Substitutions in a minibinder against a Paraglaciecola Rap1a domain protein

The target is a Rap1a immunity protein domain-containing protein from Paraglaciecola.

Target sequence: MSKYMKYMLIGMVLISFSNHGVQTPDERSLSTALTAAAAMVNKSAPQMLDEETRLDSAATFRNFIIYNNTMVNYSAEQLDITLFDPLIQESVIAPLCSNEKLSGFIELGVVMVYRYLGKNGAFITELSKDMATCNEAK

Starting binder sequence: MSSKRKRLRKVLKSNGIDGLSEEVLDKLERIFAVGDDFFEYLKTQHRKPIEAAFSAIIEKKKKK

Here is the predicted structure of the unmutated complex.
Amino acid sequence: MSKYMKYMLIGMVLISFSNHGVQTPDERSLSTALTAAAAMVNKSAPQMLDEETRLDSAATFRNFIIYNNTMVNYSAEQLDITLFDPLIQESVIAPLCSNEKLSGFIELGVVMVYRYLGKNGAFITELSKDMATCNEAK
Amino acid sequence: MSSKRKRLRKVLKSNGIDGLSEEVLDKLERIFAVGDDFFEYLKTQHRKPIEAAFSAIIEKKKKK
């Protein structure tokens, strides 16, 4: 076995090791910051957002933050999702890229999730936005 | 140093994270700051369109 073949094998292993299984500090720091932000929300929750909507909690996972809401006056079967979903999309999801307070979410690629339950706890809908897409011109 | 920056550094350090650049800390602080003001932001997102959605939903159910 030649001396040069040994060097090639070492280089290949280092490249593979460098690319595999290593989470950068930025990935851990993002999850940590989101979890701390959710904890601050949860300290003041539950709280009414309007006469119909209560924010119950925030949860996080990796680069996701999930806001759990309850529609306090109606069960899930009382709400027509074909009317509800488009209104949440227009009022909550569509303006997210224009909110300057969310620039960190955009730059760090946070996925924002808005989840809605009926008064008895049954799932109504969930809408999300991958905030990194705010940077994509297409 | 702001109180938000102090809290962020404390949280990061308690999770074994240090040595981040000031640029990265600036971005993370903006995430952390949203947590402080989040209820007021969510209220503005939900007030007008949600009220309209409920009116339409209630009218549909009455027809049944």

All structures and binding outcomes here are computed predictions, and none comes from an experiment.

The first mutant is I50E, in binder helix 2, where the isoleucine only grazes target D50 and I88. The substitution is predicted to be neutral, so the starting design remains the incumbent, the best design so far and the parent of the next mutant. The glutamate finds no steady partner, and binder contacts with target V92, N99 and L102 slip at no evident cost.

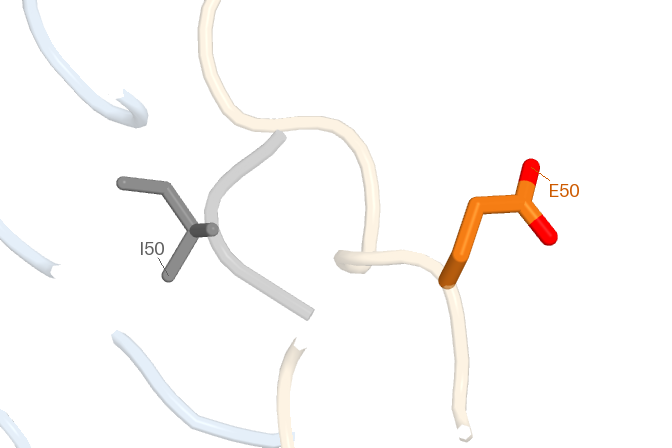
I50E, with the old binder laid onto the new pose, the old side chain gray and the new one orange; target residues, blue in close-ups, are too distant to appear here. In every panel, a dashed line is a polar contact in that particular model; some don't hold up in repeat predictions, and the text doesn't count them.

I31Y changes a helix 2 isoleucine that nestles among target A33, L34, G104, F105 and L108. Predicted binding is far weaker. The mutant cannot be placed on the target with confidence, so its contacts are unknown, but this hydrophobic pocket is probably too tight for a tyrosine ring.

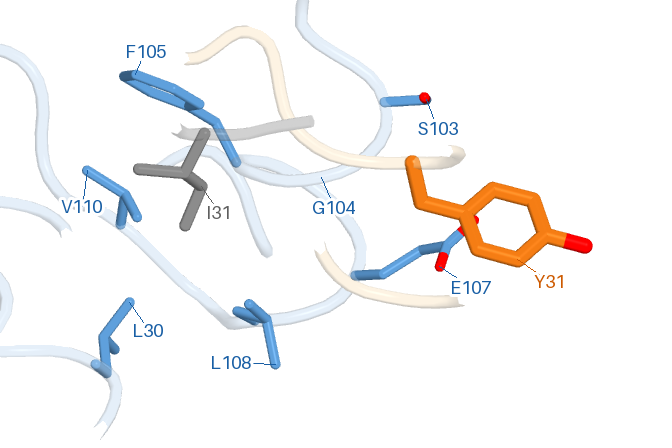
I31Y laid onto the earlier design's pose, among target L30, G104, F105 and L108.

I50R puts arginine in place of the isoleucine that brushes target D50 and I88. Predicted binding is essentially unchanged. The arginine lies against target E52 without forming a salt bridge, and binder F54 loses target Y74. Since either charge is tolerated, the isoleucine probably contributes little.

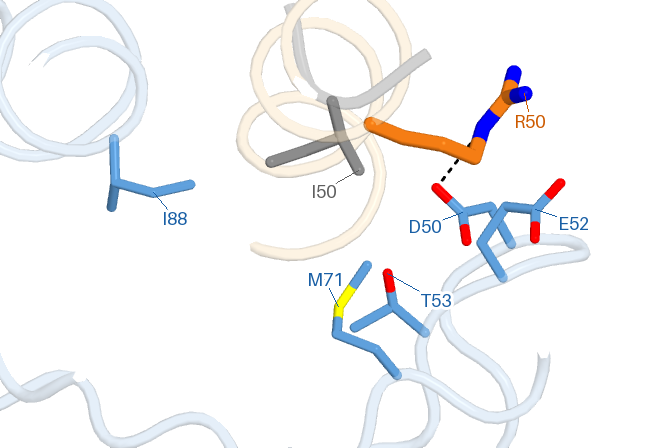
I50R beside target D50, E52 and I88.

Further along helix 2, F54H replaces a ring that rests on target E52, M71, Y74 and L79. This is predicted to be neutral. The histidine hydrogen-bonds to target E52 and Y74, while binder H46, A53 and A56 pick up packing contacts. These gains may simply balance the hydrophobic contact given up.

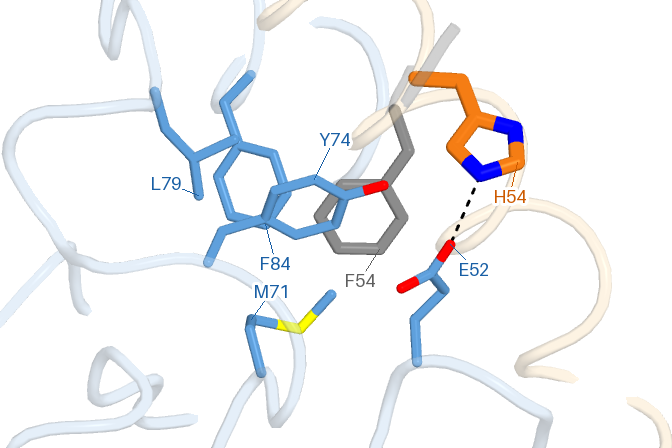
F54H with target E52, M71, Y74 and L79.

H46F alters a helix 2 histidine that sits against target L49, T53 and Y116 and hydrogen-bonds to that tyrosine. The substitution is predicted to be deleterious. No reliable pose emerges, so the reason is tentative: phenylalanine keeps a flat ring but has no nitrogen to make the hydrogen bond.

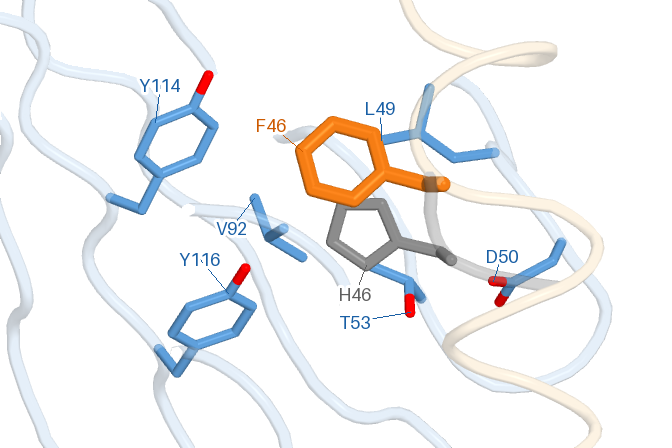
H46F with target L49, T53, Y114 and Y116.

A52H enlarges a helix 2 alanine that just reaches target L87. Predicted binding stays about level, and the starting design is still the incumbent. The histidine makes no lasting contact, which suggests that this position lies outside the working face of the helix.

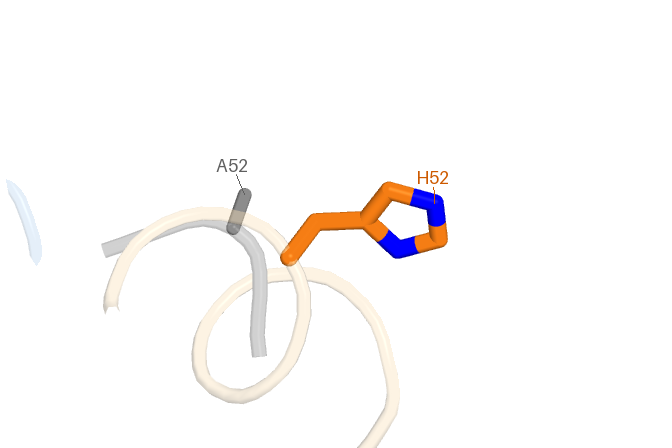
A52H, with no target residue near enough to draw.

V24R changes a helix 2 valine that has no steady contact with the target. Predicted binding is stronger, and this mutant becomes the incumbent. The arginine lies along target D26, forms a salt bridge with its carboxylate, and hydrogen-bonds to its backbone and to target S29. Binder V34 loses target L102, but the trade appears worthwhile: a long, positive side chain reaches polar groups that valine could not engage.

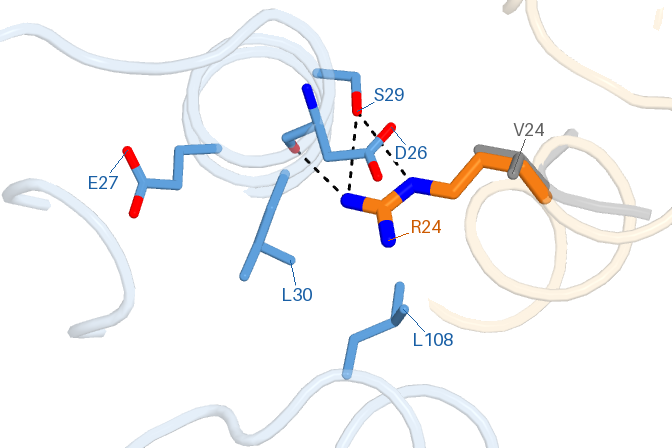
V24R with target D26, S29 and L108.

F39V shrinks a residue in the middle of helix 2 whose ring lies over target S44, Q47 and L55. The substitution is predicted to be beneficial and is carried forward with V24R. The valine settles against target V41. Elsewhere, binder K43 gains a hydrogen bond to target Q47, and binder R24 and Y41 meet target L108 and L96, respectively. Taking a bulky ring off this partly polar patch may free Q47 and let the helix seat better.

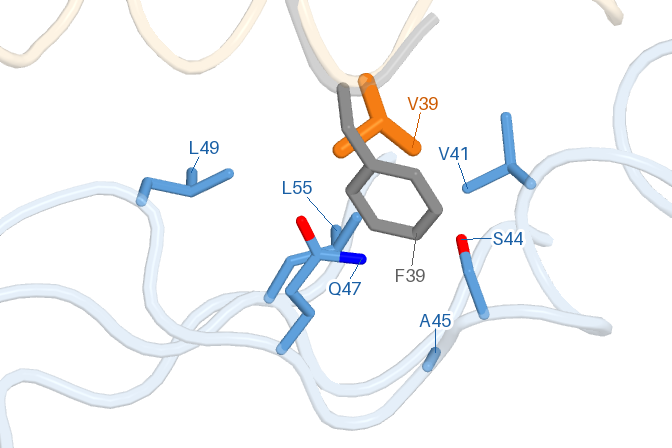
F39V with target V41, S44, Q47 and L55.

The next mutant combines D36K and Y41E in helix 2. Binder D36 only skims target M40, whereas binder Y41 leans on target L96 and N99. Predicted binding is weaker. The lysine is as marginal as the aspartate was, and the glutamate makes a hydrogen bond to target N99 and a salt bridge with target K101. Binder R30 and Q45 lose hydrogen bonds, and binder R24 leaves target L108. The new polar contacts may not repay the loss of aromatic packing, though the effects of the two substitutions cannot be separated.

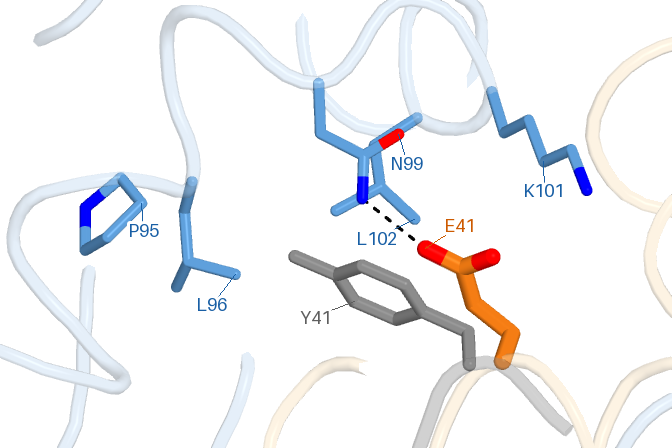
Y41E with target L96, N99 and K101.

I17F lies in the loop between the binder's helices, where isoleucine rests against target R28 and S29. Here predicted binding is far weaker. Phenylalanine touches the same residues, but binder L12, R24 and K27 lose target contacts while binder I31 and F32 gain some. The larger ring may shift the way this end of the binder sits, although the contacts do not explain so large a drop.

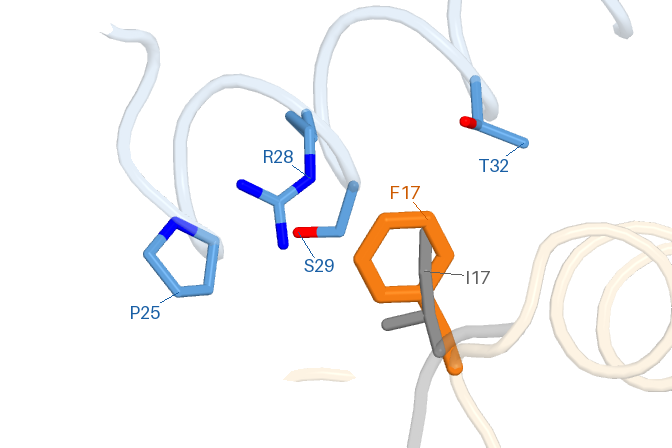
I17F with target P25, R28, S29 and T32.

H46Q returns to the histidine, which in the incumbent touches target L49, T53, V92 and Y114 and both packs against and hydrogen-bonds to Y116. The change is predicted to be deleterious. Glutamine keeps only target V92, and binder R24, Y41 and L42 also lose packing. The ability to hydrogen-bond is apparently not enough without the ring that fills the site and orients the bond.

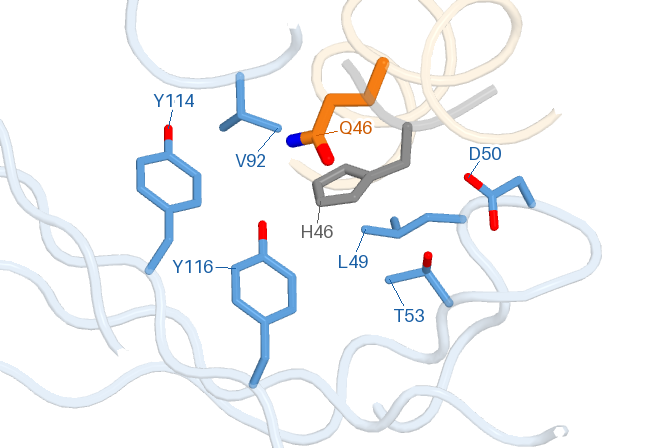
H46Q with target L49, T53, V92, Y114 and Y116.

G16N adds a side chain to a loop glycine at the fringe of target R28. It makes no appreciable difference to predicted binding and is not kept. The asparagine hardly engages R28 either, so it probably adds little. Far away, binder K61 gains a hydrogen bond to the backbone of target E77, without evident benefit.

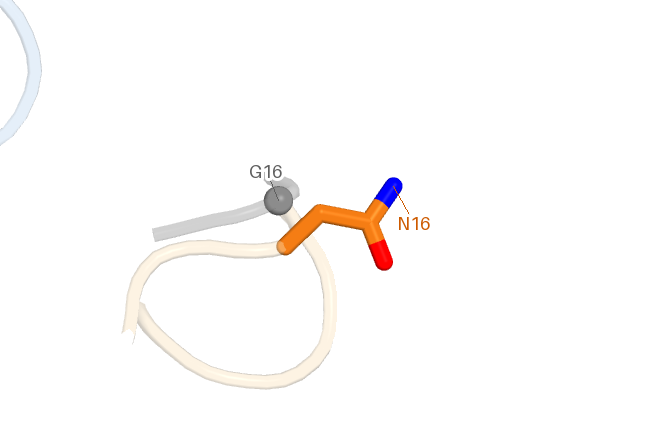
G16N, with no target residue close enough to show.

I31V removes one carbon from the isoleucine lodged among target A33, L34, G104, F105 and L108. Predicted binding is stronger, and I31V joins V24R and F39V in the incumbent. Valine keeps the same pocket, exchanging target L108 for L30. Binder I17 gains target T32, while binder R24 loses target L108. Taken with the tyrosine result, this suggests a snug pocket that prefers a compact hydrophobic residue.

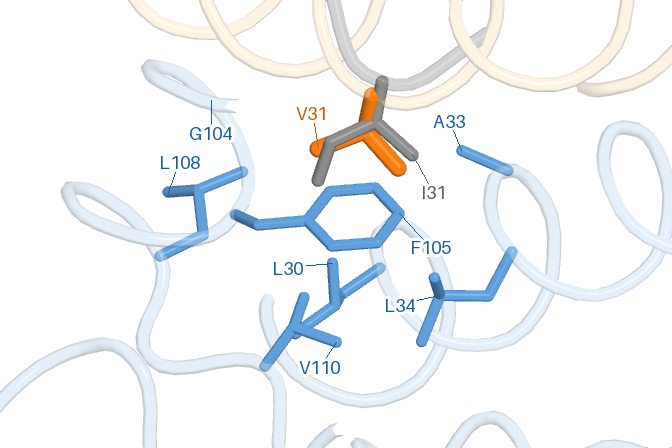
I31V among target L30, A33, L34, G104, F105 and L108.

K62L, near the end of helix 2, replaces a lysine with no stable partner on the target. The substitution is predicted to be neutral, and the incumbent stands. Leucine finds no partner either, presumably because the position is out of reach. Binder L42 loses target Y67 with no clear consequence.

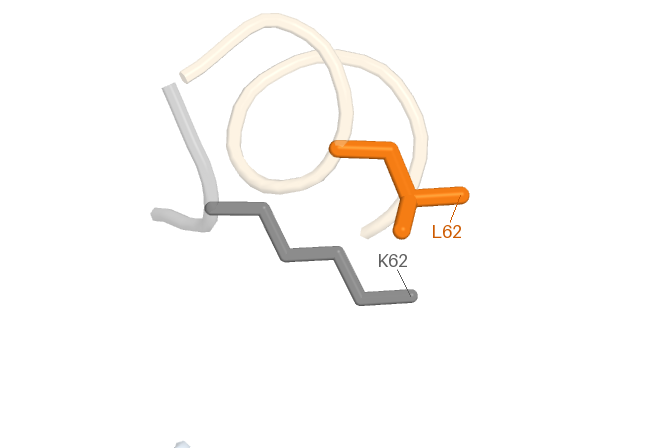
K62L, with the old binder laid onto the new pose and no target residue in range.

G16F places an aromatic ring at the loop glycine that grazes target R28. Predicted binding is about the same, so the substitution is left behind. The new residue hydrogen-bonds to R28 through its backbone, and binder L20 meets target S29. With asparagine and phenylalanine both tolerated, the side chain here seems to matter little.

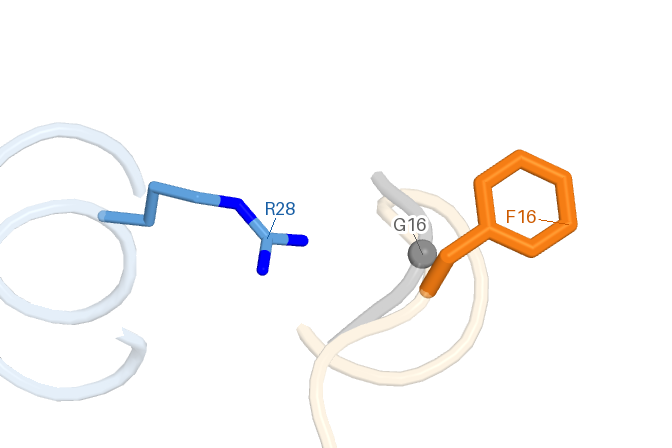
G16F beside target R28.

H46I puts a branched aliphatic residue in place of the histidine that contacts target L49, T53, V92 and Y116 and hydrogen-bonds to Y116. The mutant is predicted to bind more weakly. Isoleucine only brushes target S91 and V92. Binder R47 gains target D50, but binder I17 and L42 lose packing, and binder D37 loses a salt bridge with target K101. The phenylalanine, glutamine and isoleucine results together suggest that the site needs histidine's combination of a small ring and a hydrogen-bonding nitrogen.

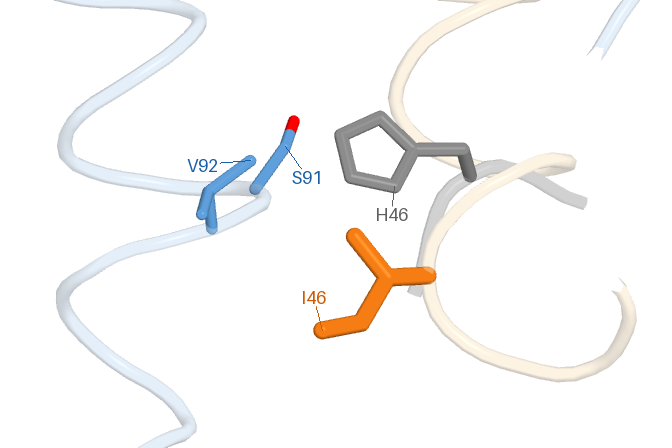
H46I near target S91 and V92, with the old binder laid onto the new pose.

G35V changes a glycine within helix 2 that lightly touches target A37, M40 and V41. This is predicted to be strongly deleterious. The valine presses on target A37 and M40, and binder L20, F38 and V39 gain contacts, but binder V31 comes away from target L30, A33 and L34. Glycine often lets helices approach closely, and the valine probably wedges them apart, lifting V31 partly out of its pocket.

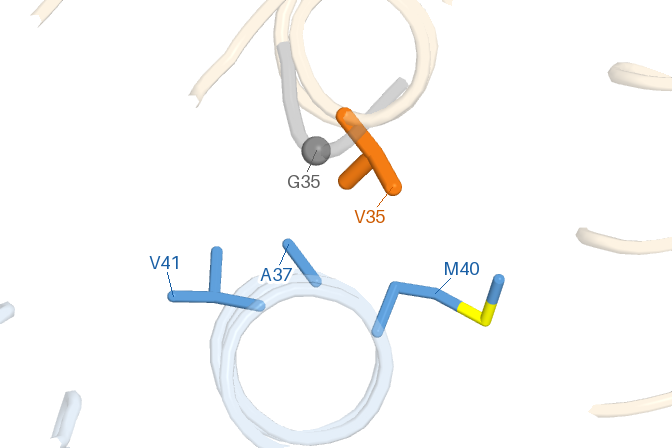
G35V facing target A37, M40 and V41.

P49L and I50F are made together in helix 2, where neither old residue holds a steady target contact in the incumbent. Predicted binding is stronger, and both are carried forward. The leucine fits against target F84, L87, I88 and S91, the phenylalanine lies on target D50 and E52, and binder H46 gives up target V92. Leucine suits that largely hydrophobic patch, and removing a proline may also regularize the helix. Neither substitution is tested alone, however, so the credit belongs to the pair.

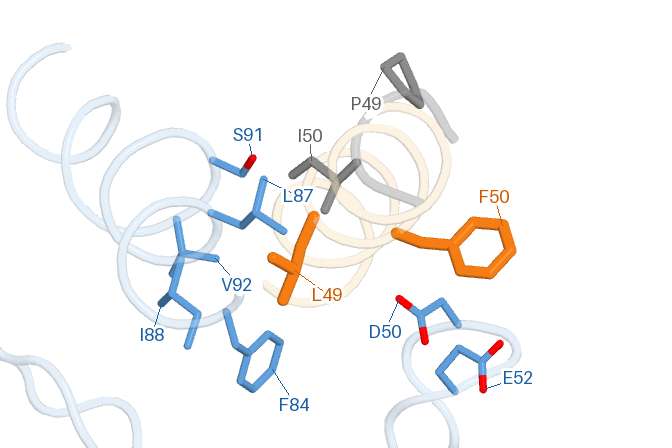
P49L and I50F with target D50, E52, F84, L87, I88 and S91, the old binder laid onto the new pose.

I17F is now made on this incumbent, whose loop isoleucine touches target R28, S29 and T32. Predicted binding is weaker. The ring keeps R28 and S29 and trades T32 for target P25, while the backbone of binder N15 loses its hydrogen bond to target R28. Distant gains at binder F54 and K61 do not compensate. A penalty in both backgrounds suggests that the ring fits this loop position poorly.

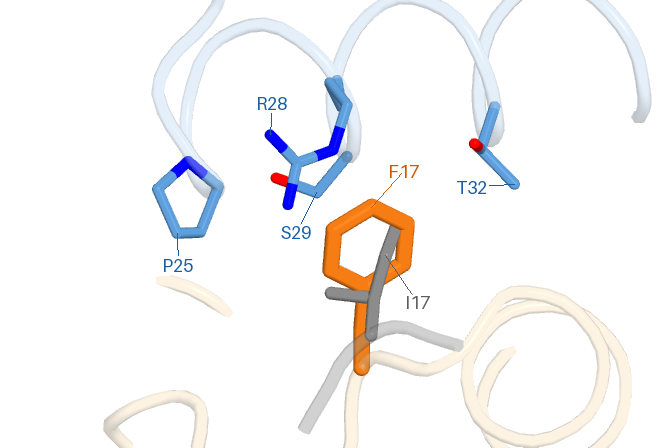
I17F in the newer background, with target P25, R28, S29 and T32.

The best design overall carries V24R, I31V, F39V, P49L and I50F. Its predicted binding is far stronger than that of the starting design, and its interface is modelled with confidence.

Final binder sequence: MSSKRKRLRKVLKSNGIDGLSEERLDKLERVFAVGDDFVEYLKTQHRKLFEAAFSAIIEKKKKK

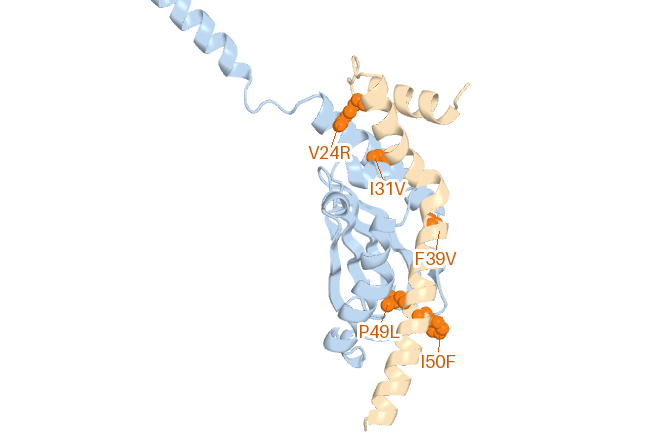
The final complex, with the target pale blue, the binder pale orange and the side chains that differ from the start as orange spheres.

The predictions favor a binder whose long helix lies close against the target, with small side chains where the fit appears tight. That means valine at 31 in the pocket formed by target L30, A33, L34, G104 and F105, glycine at 35 opposite target A37 and M40, and valine at 39 against target V41. The favored polar anchors are arginine at 24, reaching target D26 and S29, and histidine at 46, bonded to target Y116. Leucine at 49 and phenylalanine at 50 are favored as a pair, covering the hydrophobic patch around target L87 and the loop at target D50 and E52. In the binder's loop, position 17 does better with isoleucine than with phenylalanine. Binder L28, F38 and L42 supply further hydrophobic packing in the model, though no mutant tests them.

The predictions argue against an aromatic ring at binder position 17 or 31, added bulk at 35, and replacing H46. They also disfavor the D36K and Y41E pair, which removes the tyrosine lying on target L96. The substitutions tried at binder positions 16, 52, 54 and 62, and either charge at 50, bring no predicted gain. A new contact appears to help only when the rest of the interface stays well seated.